# Fitting a nanobody to a Streptomyces response regulator

An arginine stood out at this site on a DNA-binding response regulator from Streptomyces: the starting nanobody's CDR3 loop both packed against it and hydrogen-bonded to its backbone. All structures and binding outcomes here were computed, not measured in an assay.

Target sequence: MTYRTTDNQRTGPQEDFSSIPAAPPTPGDLHAIPSLTPREREVLTLLGYAADNREISRRLGIAERTVKAHLTNLMTKIKVSSRTEAALYAYAHHGSLTDRP

Starting nanobody: QVQLQESGGGLVQAGGSLRLSCAASGQISGINFMGWFRQAPGKEREFVALINLRRGIPYYADSVQGRFTISRDNAETTVYLQMNSLKPEDTAVYYCAAFVSDDDDPADEDLYWGQGTQVTVSS

Computed backbone of the complex, before any changes:
């Protein structure tokens, strides 16, 4: 088990964290971030700001079909199966994306 | 297509609480995640909280972890954001978002937004 995601979360009746199973980790492979091309990193970073493909296309000056190609490639690299999982990855790891040269 | 209707914003003193609601209507069967983003003037829109509607698993930005709680109703059509221990830096327009699966291309999923609701936290 590589990390815990429930240490700071409480719901319902008061519970001792030591008695609750750890929540599953967010999807995706954090070790894959260095393998992203600069464009893939830019696309993934904009997903962290909740940009749709049209907005990403405008902001990067590339066609929407090119945005989709970058999304498909980065999803393979970070091991997620959908744009929604890629977006969750970007939200959960935003600091690592923006801090990585 | 999906329509999102937000409510619950307002003005509150630091340390106070607010509860935001977002009701989804329309073609809601394809919604995988719902949640909240926020945008302060001159800043990029930022992730706040997201919940997997089917599994009920919540995710939070580090800046709100332990203070905010996202939840859903039993019908999986409304999500709530309970915001406790509010700080002036939480001041923003809060947007409900819904992520909808695309049957043809998982890289081209639809994202829907509510109109936004202002949250202002005075010091």
């Amino acid at each position: 088990m590589t990390y815990r995601t429930t240490d700071n979360q409480r719901t319902g009746p008061q519970e001792d964290f030591s008695s609750i199973p750890a929540a599953p980790p967010t999807p995706g492979d954090l070790h894959a971030i260095p393998s992203l091309t600069p464009r893939e990193r830019e696309v993934l970073t904009l997903l962290g700001y909740a940009a749709d493909n049209r907005e990403i296309s405008r902001r990067l000056g590339i066609a929407e079909r090119t945005v989709k190609a970058h999304l498909t490639n980065l999803m393979t690299k970070i091991k997620v199966s959908s744009r929604t999982e890629a977006a969750l990855y970007a939200y959960a790891h935003h600091g690592s994306l923006t801090d990585r040269p | 297509q999906v329509q999102l209707q937000e409510s619950g914003g307002g003005l509150v003193q630091a340390g106070g609480s607010l509860r935001l609601s977002c009701a989804a209507s329309g073609q809601i069967s394809g919604i995988n995640f719902m949640g909240w983003f926020r945008q302060a003037p001159g800043k990029e829109r930022e992730f706040v909280a997201l919940i997997n509607l089917r599994r009920g698993i919540p995710y939070y930005a580090d800046s709100v972890q332990g203070r905010f709680t996202i939840s859903r109703d039993n019908a999986e059509t409304t999500v709530y954001l309970q915001m406790n221990s509010l700080k002036p830096e939480d001041t923003a327009v809060y947007y409900c978002a819904a992520f909808v699966s695309d049957d043809d291309d998982p890289a081209d999923e639809d994202l829907y937004w509510g109109q936004g609701t202002q949250v202002t936290v005075s010091s």

Numbering runs sequentially along each chain, without an antibody scheme. At the start, CDR3 engaged that arginine, Arg83, along with target Asn53, Lys68, Leu71 and Thr84. CDR1 and CDR2 converged on target Leu88, while the framework met target Tyr49, Ala50 and Tyr91 and formed salt bridges to Glu55 and Arg59.

## 1. F33Y and Y59L

Binder Phe33, in CDR1, rested on target Thr84 and Leu88, and Tyr59, in CDR2, on target Thr26 and Leu88. The combined F33Y and Y59L change was predicted to be neutral for binding, so the starting design remained the current lead.

The pose shifted, with Tyr33 keeping both partners and Leu59 only grazing the target. Neither substitution's effect could be separated from the other's.

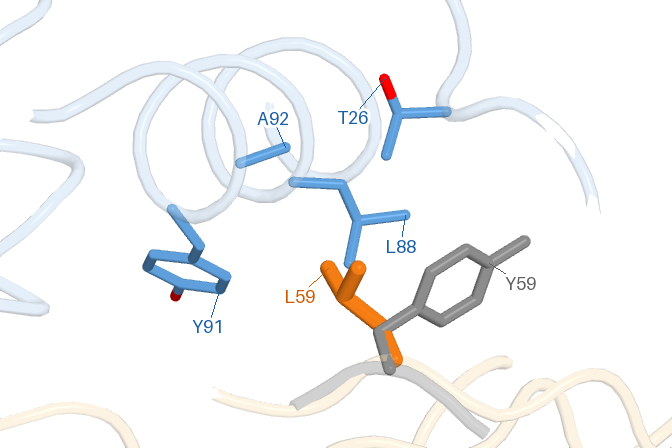
Y59L, with the old side chain in gray, the new in orange, and target Thr26, Leu88, Tyr91 and Ala92 in blue. The close-ups each come from a single predicted structure, whose polar contacts are dashed; the text goes by what most predictions agree on, which may be fewer bonds.

## 2. I57F and L111Q

Ile57 in CDR2 just brushed target Pro24, as Leu111 in CDR3 did target Ala50. Placed in the current lead, I57F and L111Q shifted predicted binding favorably, and both were carried forward.

Phe57 packed against Pro24, while Gln111 hydrogen-bonded to the Ala50 backbone and lay against target Asp52. The pose moved, and binder Arg45 lost its salt bridge to Glu55. Firming up two marginal contacts probably outweighed that loss, though this variant could not apportion the credit.

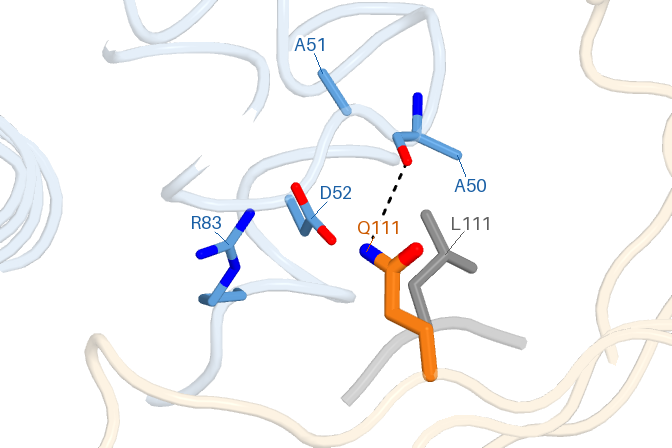
L111Q beside target Ala50, Ala51, Asp52 and Arg83.

## 3. A107G

A107G removed the CDR3 methyl group that sat against target Leu71. Versus the current lead, the variant was predicted to bind worse.

The Gly107 backbone hydrogen-bonded to target Arg83, and binder Pro106 reached target Met75. However, binder Phe37 left Tyr91, and binder Asp105 lost its salt bridge to Lys68. Less nonpolar packing and a looser loop may both have contributed.

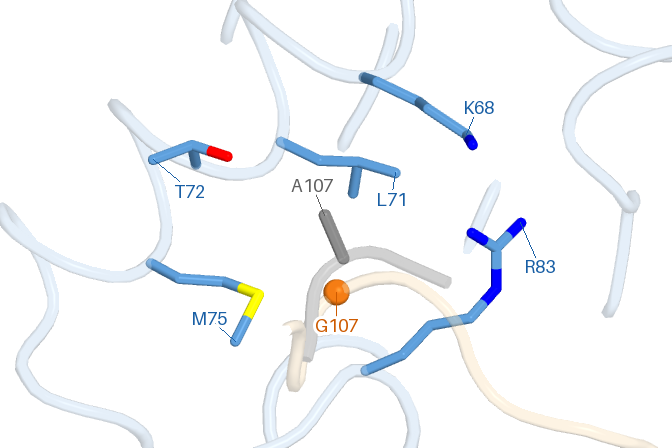
A107G among target Lys68, Leu71, Thr72, Met75 and Arg83.

## 4. L50M

Leu50 in CDR2 leaned on target Leu88. In the prediction, L50M seemed binding-neutral, and leucine stayed.

Met50 touched target Tyr91 as well as Leu88. The extra reach may have been offset by the cost of ordering a more flexible side chain.

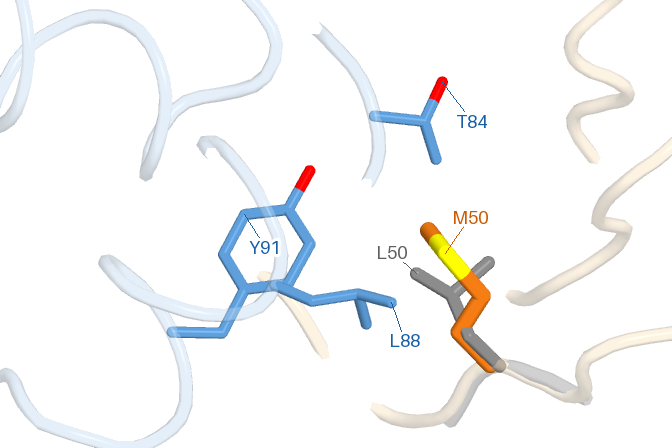
L50M near target Thr84, Leu88 and Tyr91.

## 5. L50M and D105E

This variant paired L50M, at the Leu88 contact, with D105E, which lengthened the CDR3 acid bridged to target Lys68. With both in place, the current lead was expected to be roughly matched as a binder, and neither was kept.

Met50 now only skimmed target Thr84, and Glu105 found no lasting partner. The contacts did not explain why these losses cost so little.

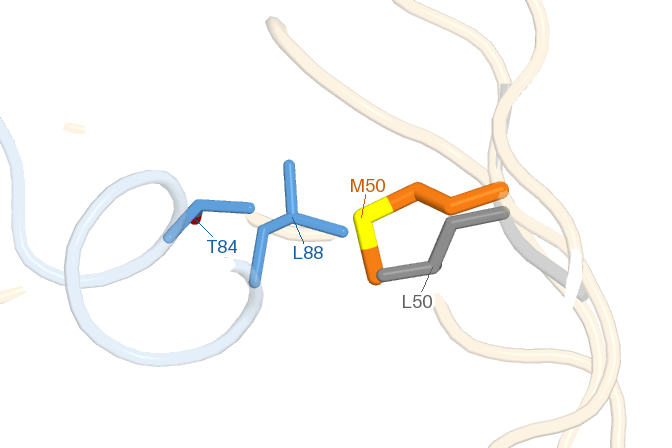
L50M with target Thr84 and Leu88.

## 6. Q111Y

Q111Y replaced the binder glutamine that hydrogen-bonded to the target's Ala50 backbone and rested on Asp52. Put simply, it made the modelled nanobody stick less tightly, and Gln111 stayed.

Tyr111 packed against Ala50 and Arg83 and hydrogen-bonded to the latter. These contacts apparently did not replace what the smaller amide had provided.

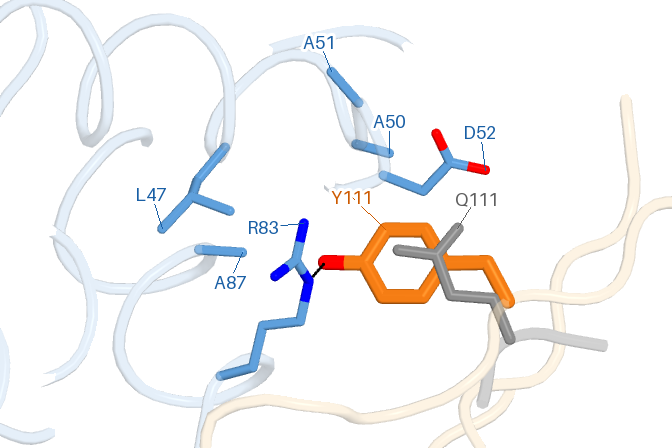
Q111Y amid target Leu47, Ala50, Asp52, Arg83 and Ala87.

## 7. A107Q

A107Q put a longer, polar side chain where binder Ala107 met target Leu71. The change hurt predicted binding and was dropped.

Gln107 hydrogen-bonded to target Thr72 and, through its backbone, to Arg83, while binder Glu109 lost a hydrogen bond to Thr84. An amide was probably a poor match for this partly nonpolar patch.

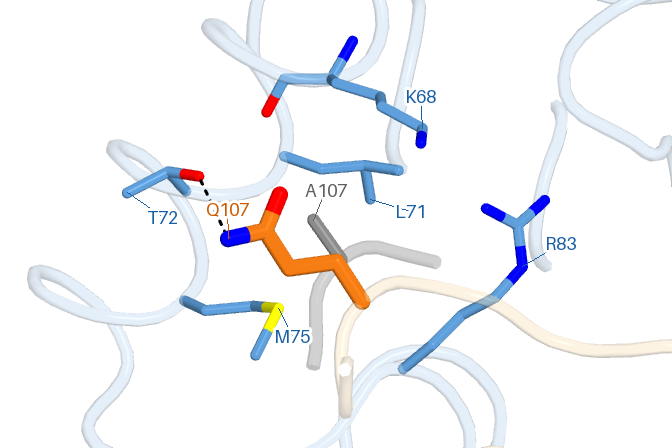
A107Q facing target Lys68, Leu71, Thr72, Met75 and Arg83.

## 8. F57R

The ring of binder Phe57 lay on target Pro24. F57R, placed in the current lead, left computed binding about where it was, so Phe57 remained.

Arg57 made only glancing contact with target Pro24 and Pro25. That suggested the ring contributed little, and pointed to Gln111 as the source of the gain in variant 2.

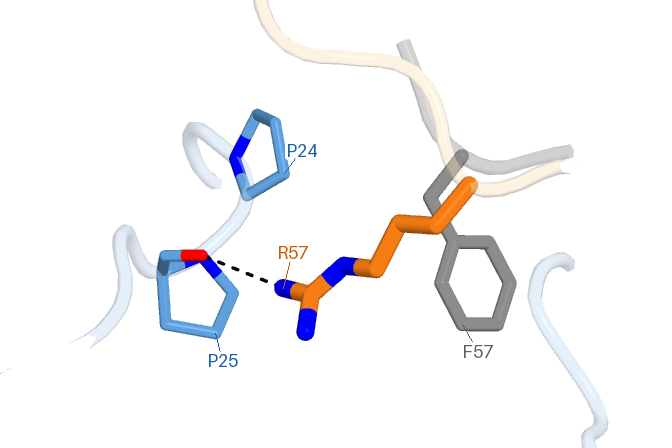
F57R next to target Pro24 and Pro25.

## 9. F33E

F33E exchanged the CDR1 ring covering target Thr84 and Leu88 for a carboxylate. Against the current lead, it was predicted to bind far worse and was discarded.

No reliable pose emerged, so there were no new contacts to read. Most likely, a charge that prefers water could not stand in for a ring against leucine.

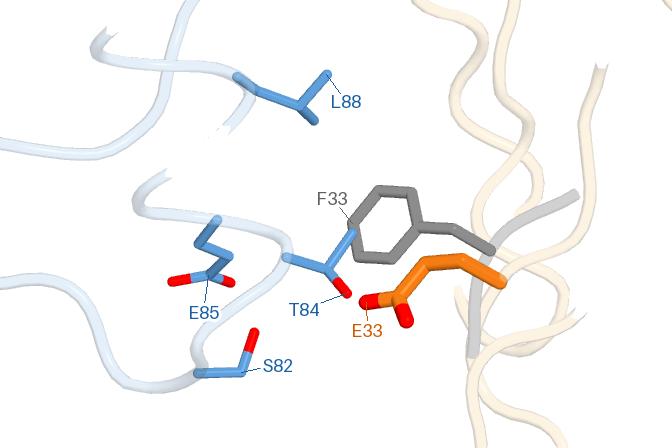
F33E with target Ser82, Thr84, Glu85 and Leu88.

## 10. A107L

A107L enlarged the binder alanine on target Leu71 into a branched hydrocarbon. It seemed to help predicted binding, and this variant became the current lead.

Leu107 packed against target Lys68 and Met75, and its backbone hydrogen-bonded to target Asn53, although binder Leu50 came off Leu88. Methionine and the aliphatic stem of lysine plausibly offered a surface that suited leucine better than glycine, alanine or glutamine.

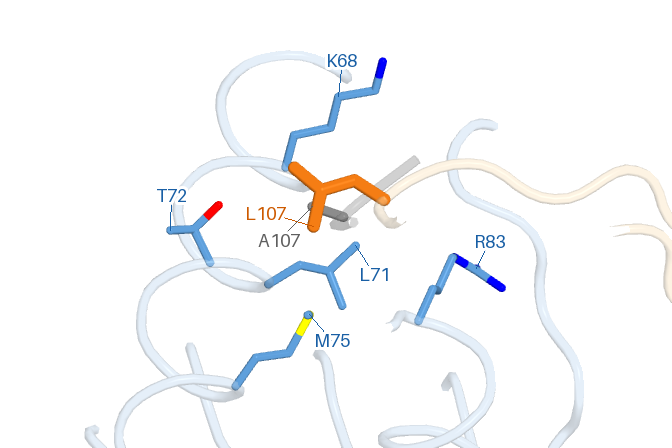
A107L among target Lys68, Leu71, Thr72, Met75 and Arg83.

## 11. L107R

L107R introduced a positive charge where binder Leu107 touched target Lys68, Met75 and Asn53. With that substitution made, the current lead was expected to be the better binder, and it was retained.

In a shifted pose, Arg107 kept Met75 and hydrogen-bonded to the backbones of target Val80 and Arg83. The binder gained packing on Leu88 and Thr26, but its Arg45 lost a hydrogen bond to Tyr49, Leu50 left Tyr91, and the Asp105 salt bridge broke. Repulsion from Lys68 may have driven the rearrangement.

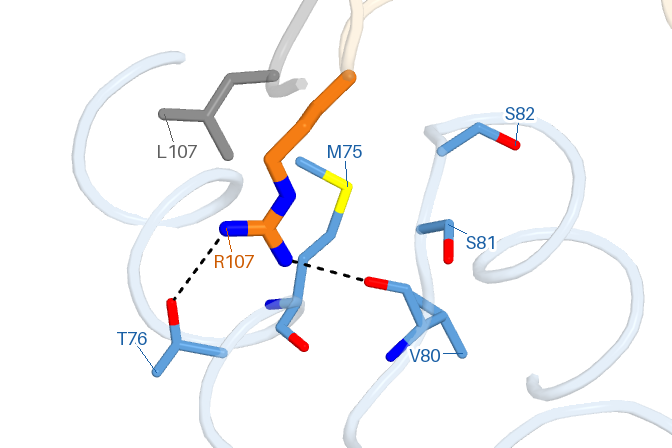
L107R, with the old binder laid onto the new pose, near target Met75, Thr76, Val80, Ser81 and Ser82.

## 12. Y59G

Y59G stripped away the CDR2 ring resting on target Leu88. In plain terms, the nanobody was predicted to stick far less tightly, and Tyr59 stayed.

Gly59 held no stable contact with the target. Since leucine had been tolerated here alongside F33Y, the likely need was for side-chain bulk or a firmer backbone, more than for tyrosine itself.

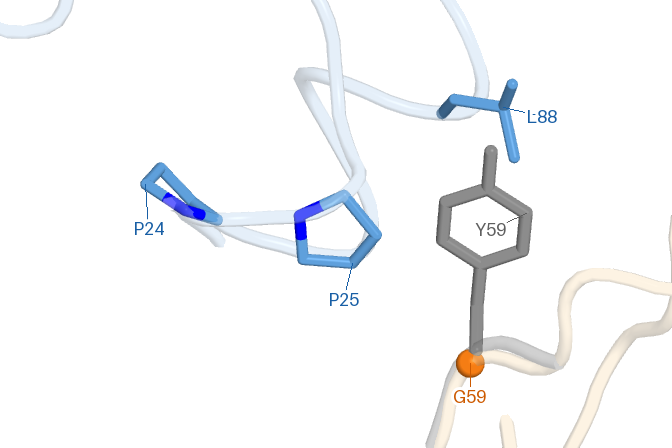
Y59G beside target Pro24, Pro25 and Leu88.

## 13. S101P

Ser101 in CDR3 hydrogen-bonded to target Thr84. The S101P change helped predicted binding and joined the current lead.

Pro101 had no persistent target contact, so the contacts did not explain the gain. Proline restricts the backbone and may have held CDR3 nearer its bound shape.

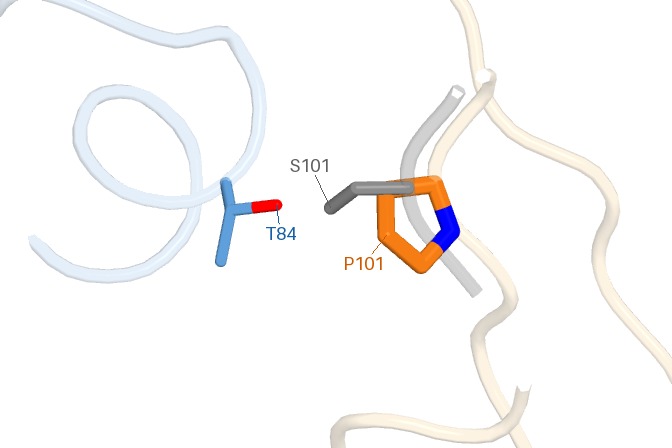
S101P near target Thr84.

## 14. Q111L

Q111L restored the starting leucine where binder Gln111 engaged the target's Ala50 backbone and Asp52. In the current lead, it shifted modelled binding very unfavorably and was not kept.

Leu111 packed against Ala50, and binder Phe57 picked up target Ile20, but a leucine side chain cannot hydrogen-bond. This reversion isolated the value of Gln111 and, like Q111Y, suggested that its bond to the target backbone mattered.

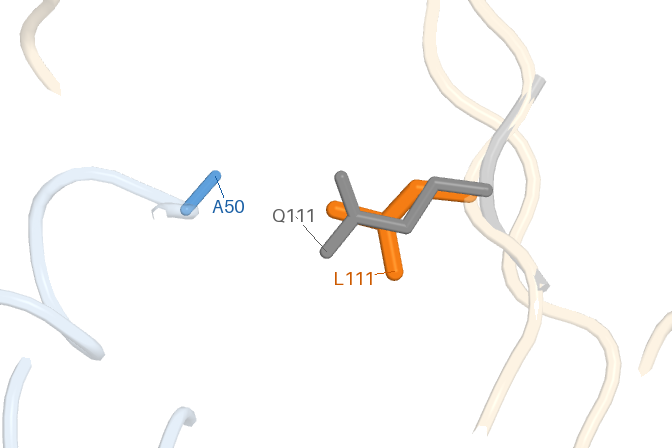
Q111L at target Ala50, with the old binder laid onto the new pose.

## 15. L107W

L107W set an indole in place of the binder leucine contacting target Lys68, Met75 and Asn53. Compared with the current lead, it was predicted to bind far worse, so leucine remained.

Trp107 kept Lys68 but not Met75, and its backbone bonded to Arg83 instead of Asn53. Binder Leu50 regained Leu88, while Gln111 lost Asp52. The ring was probably too bulky for the loop to seat as before.

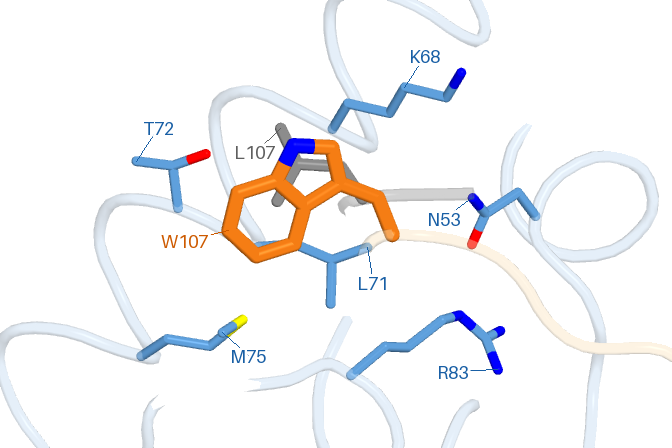
L107W among target Asn53, Lys68, Leu71, Thr72, Met75 and Arg83.

## 16. L107E and Q111K

L107E and Q111K placed charges at two CDR3 positions, the leucine on target Lys68 and Met75 and the glutamine on target Ala50 and Asp52. The pair seemed to hurt predicted binding severely and was discarded.

The nanobody could not be placed with confidence, although each new charge looked complementary to a neighbor, Lys68 or Asp52. Lost packing and hydrogen bonding were plausible causes, but neither substitution could be blamed alone.

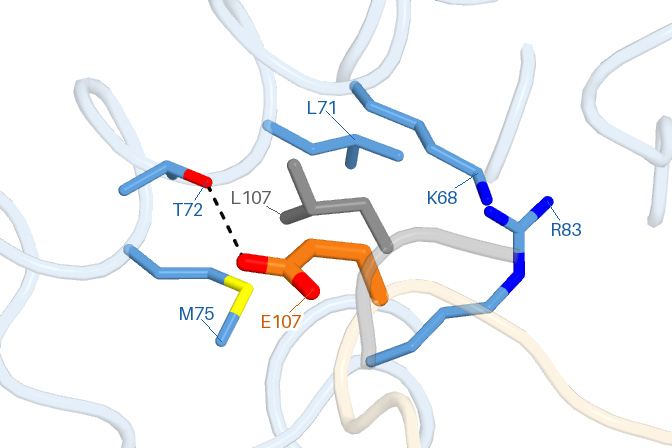
L107E with target Lys68, Leu71, Thr72, Met75 and Arg83.

## What this target wants from a binder

The best design was variant 13, carrying I57F, S101P, A107L and L111Q. It was predicted to bind far better than the start, with a confidently modelled interface.

Final nanobody: QVQLQESGGGLVQAGGSLRLSCAASGQISGINFMGWFRQAPGKEREFVALINLRRGFPYYADSVQGRFTISRDNAETTVYLQMNSLKPEDTAVYYCAAFVPDDDDPLDEDQYWGQGTQVTVSS

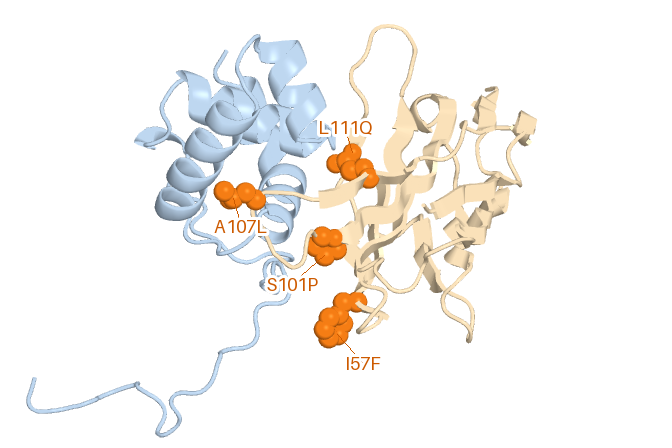
The final complex, with the target in pale blue, the binder in pale orange, and side chains that differ from the start as orange spheres.

The predictions favored a medium-sized hydrophobe at binder position 107, against target Lys68 and Met75, and glutamine at 111, bonded to the target's Ala50 backbone. They also favored proline at 101, perhaps for loop shape, and an aromatic ring at 33 and a substantial side chain at 59, both over target Leu88.

Binder positions 50, 57 and 105 tolerated the few substitutions tried. Binder Pro106 and Glu109 held target Arg83, and framework Phe37, Glu44, Arg45, Phe47 and Trp113 covered target Tyr49, Ala50, Arg59 and Tyr91, but none of these was varied.

The predictions disfavored an acid at 33, glycine at 59, leucine or tyrosine at 111, and glycine, glutamine, arginine or tryptophan at 107. Each of those four at 107 made a new backbone hydrogen bond to Arg83 and still lost ground, so a side chain suited to its patch appeared to matter more than an added contact.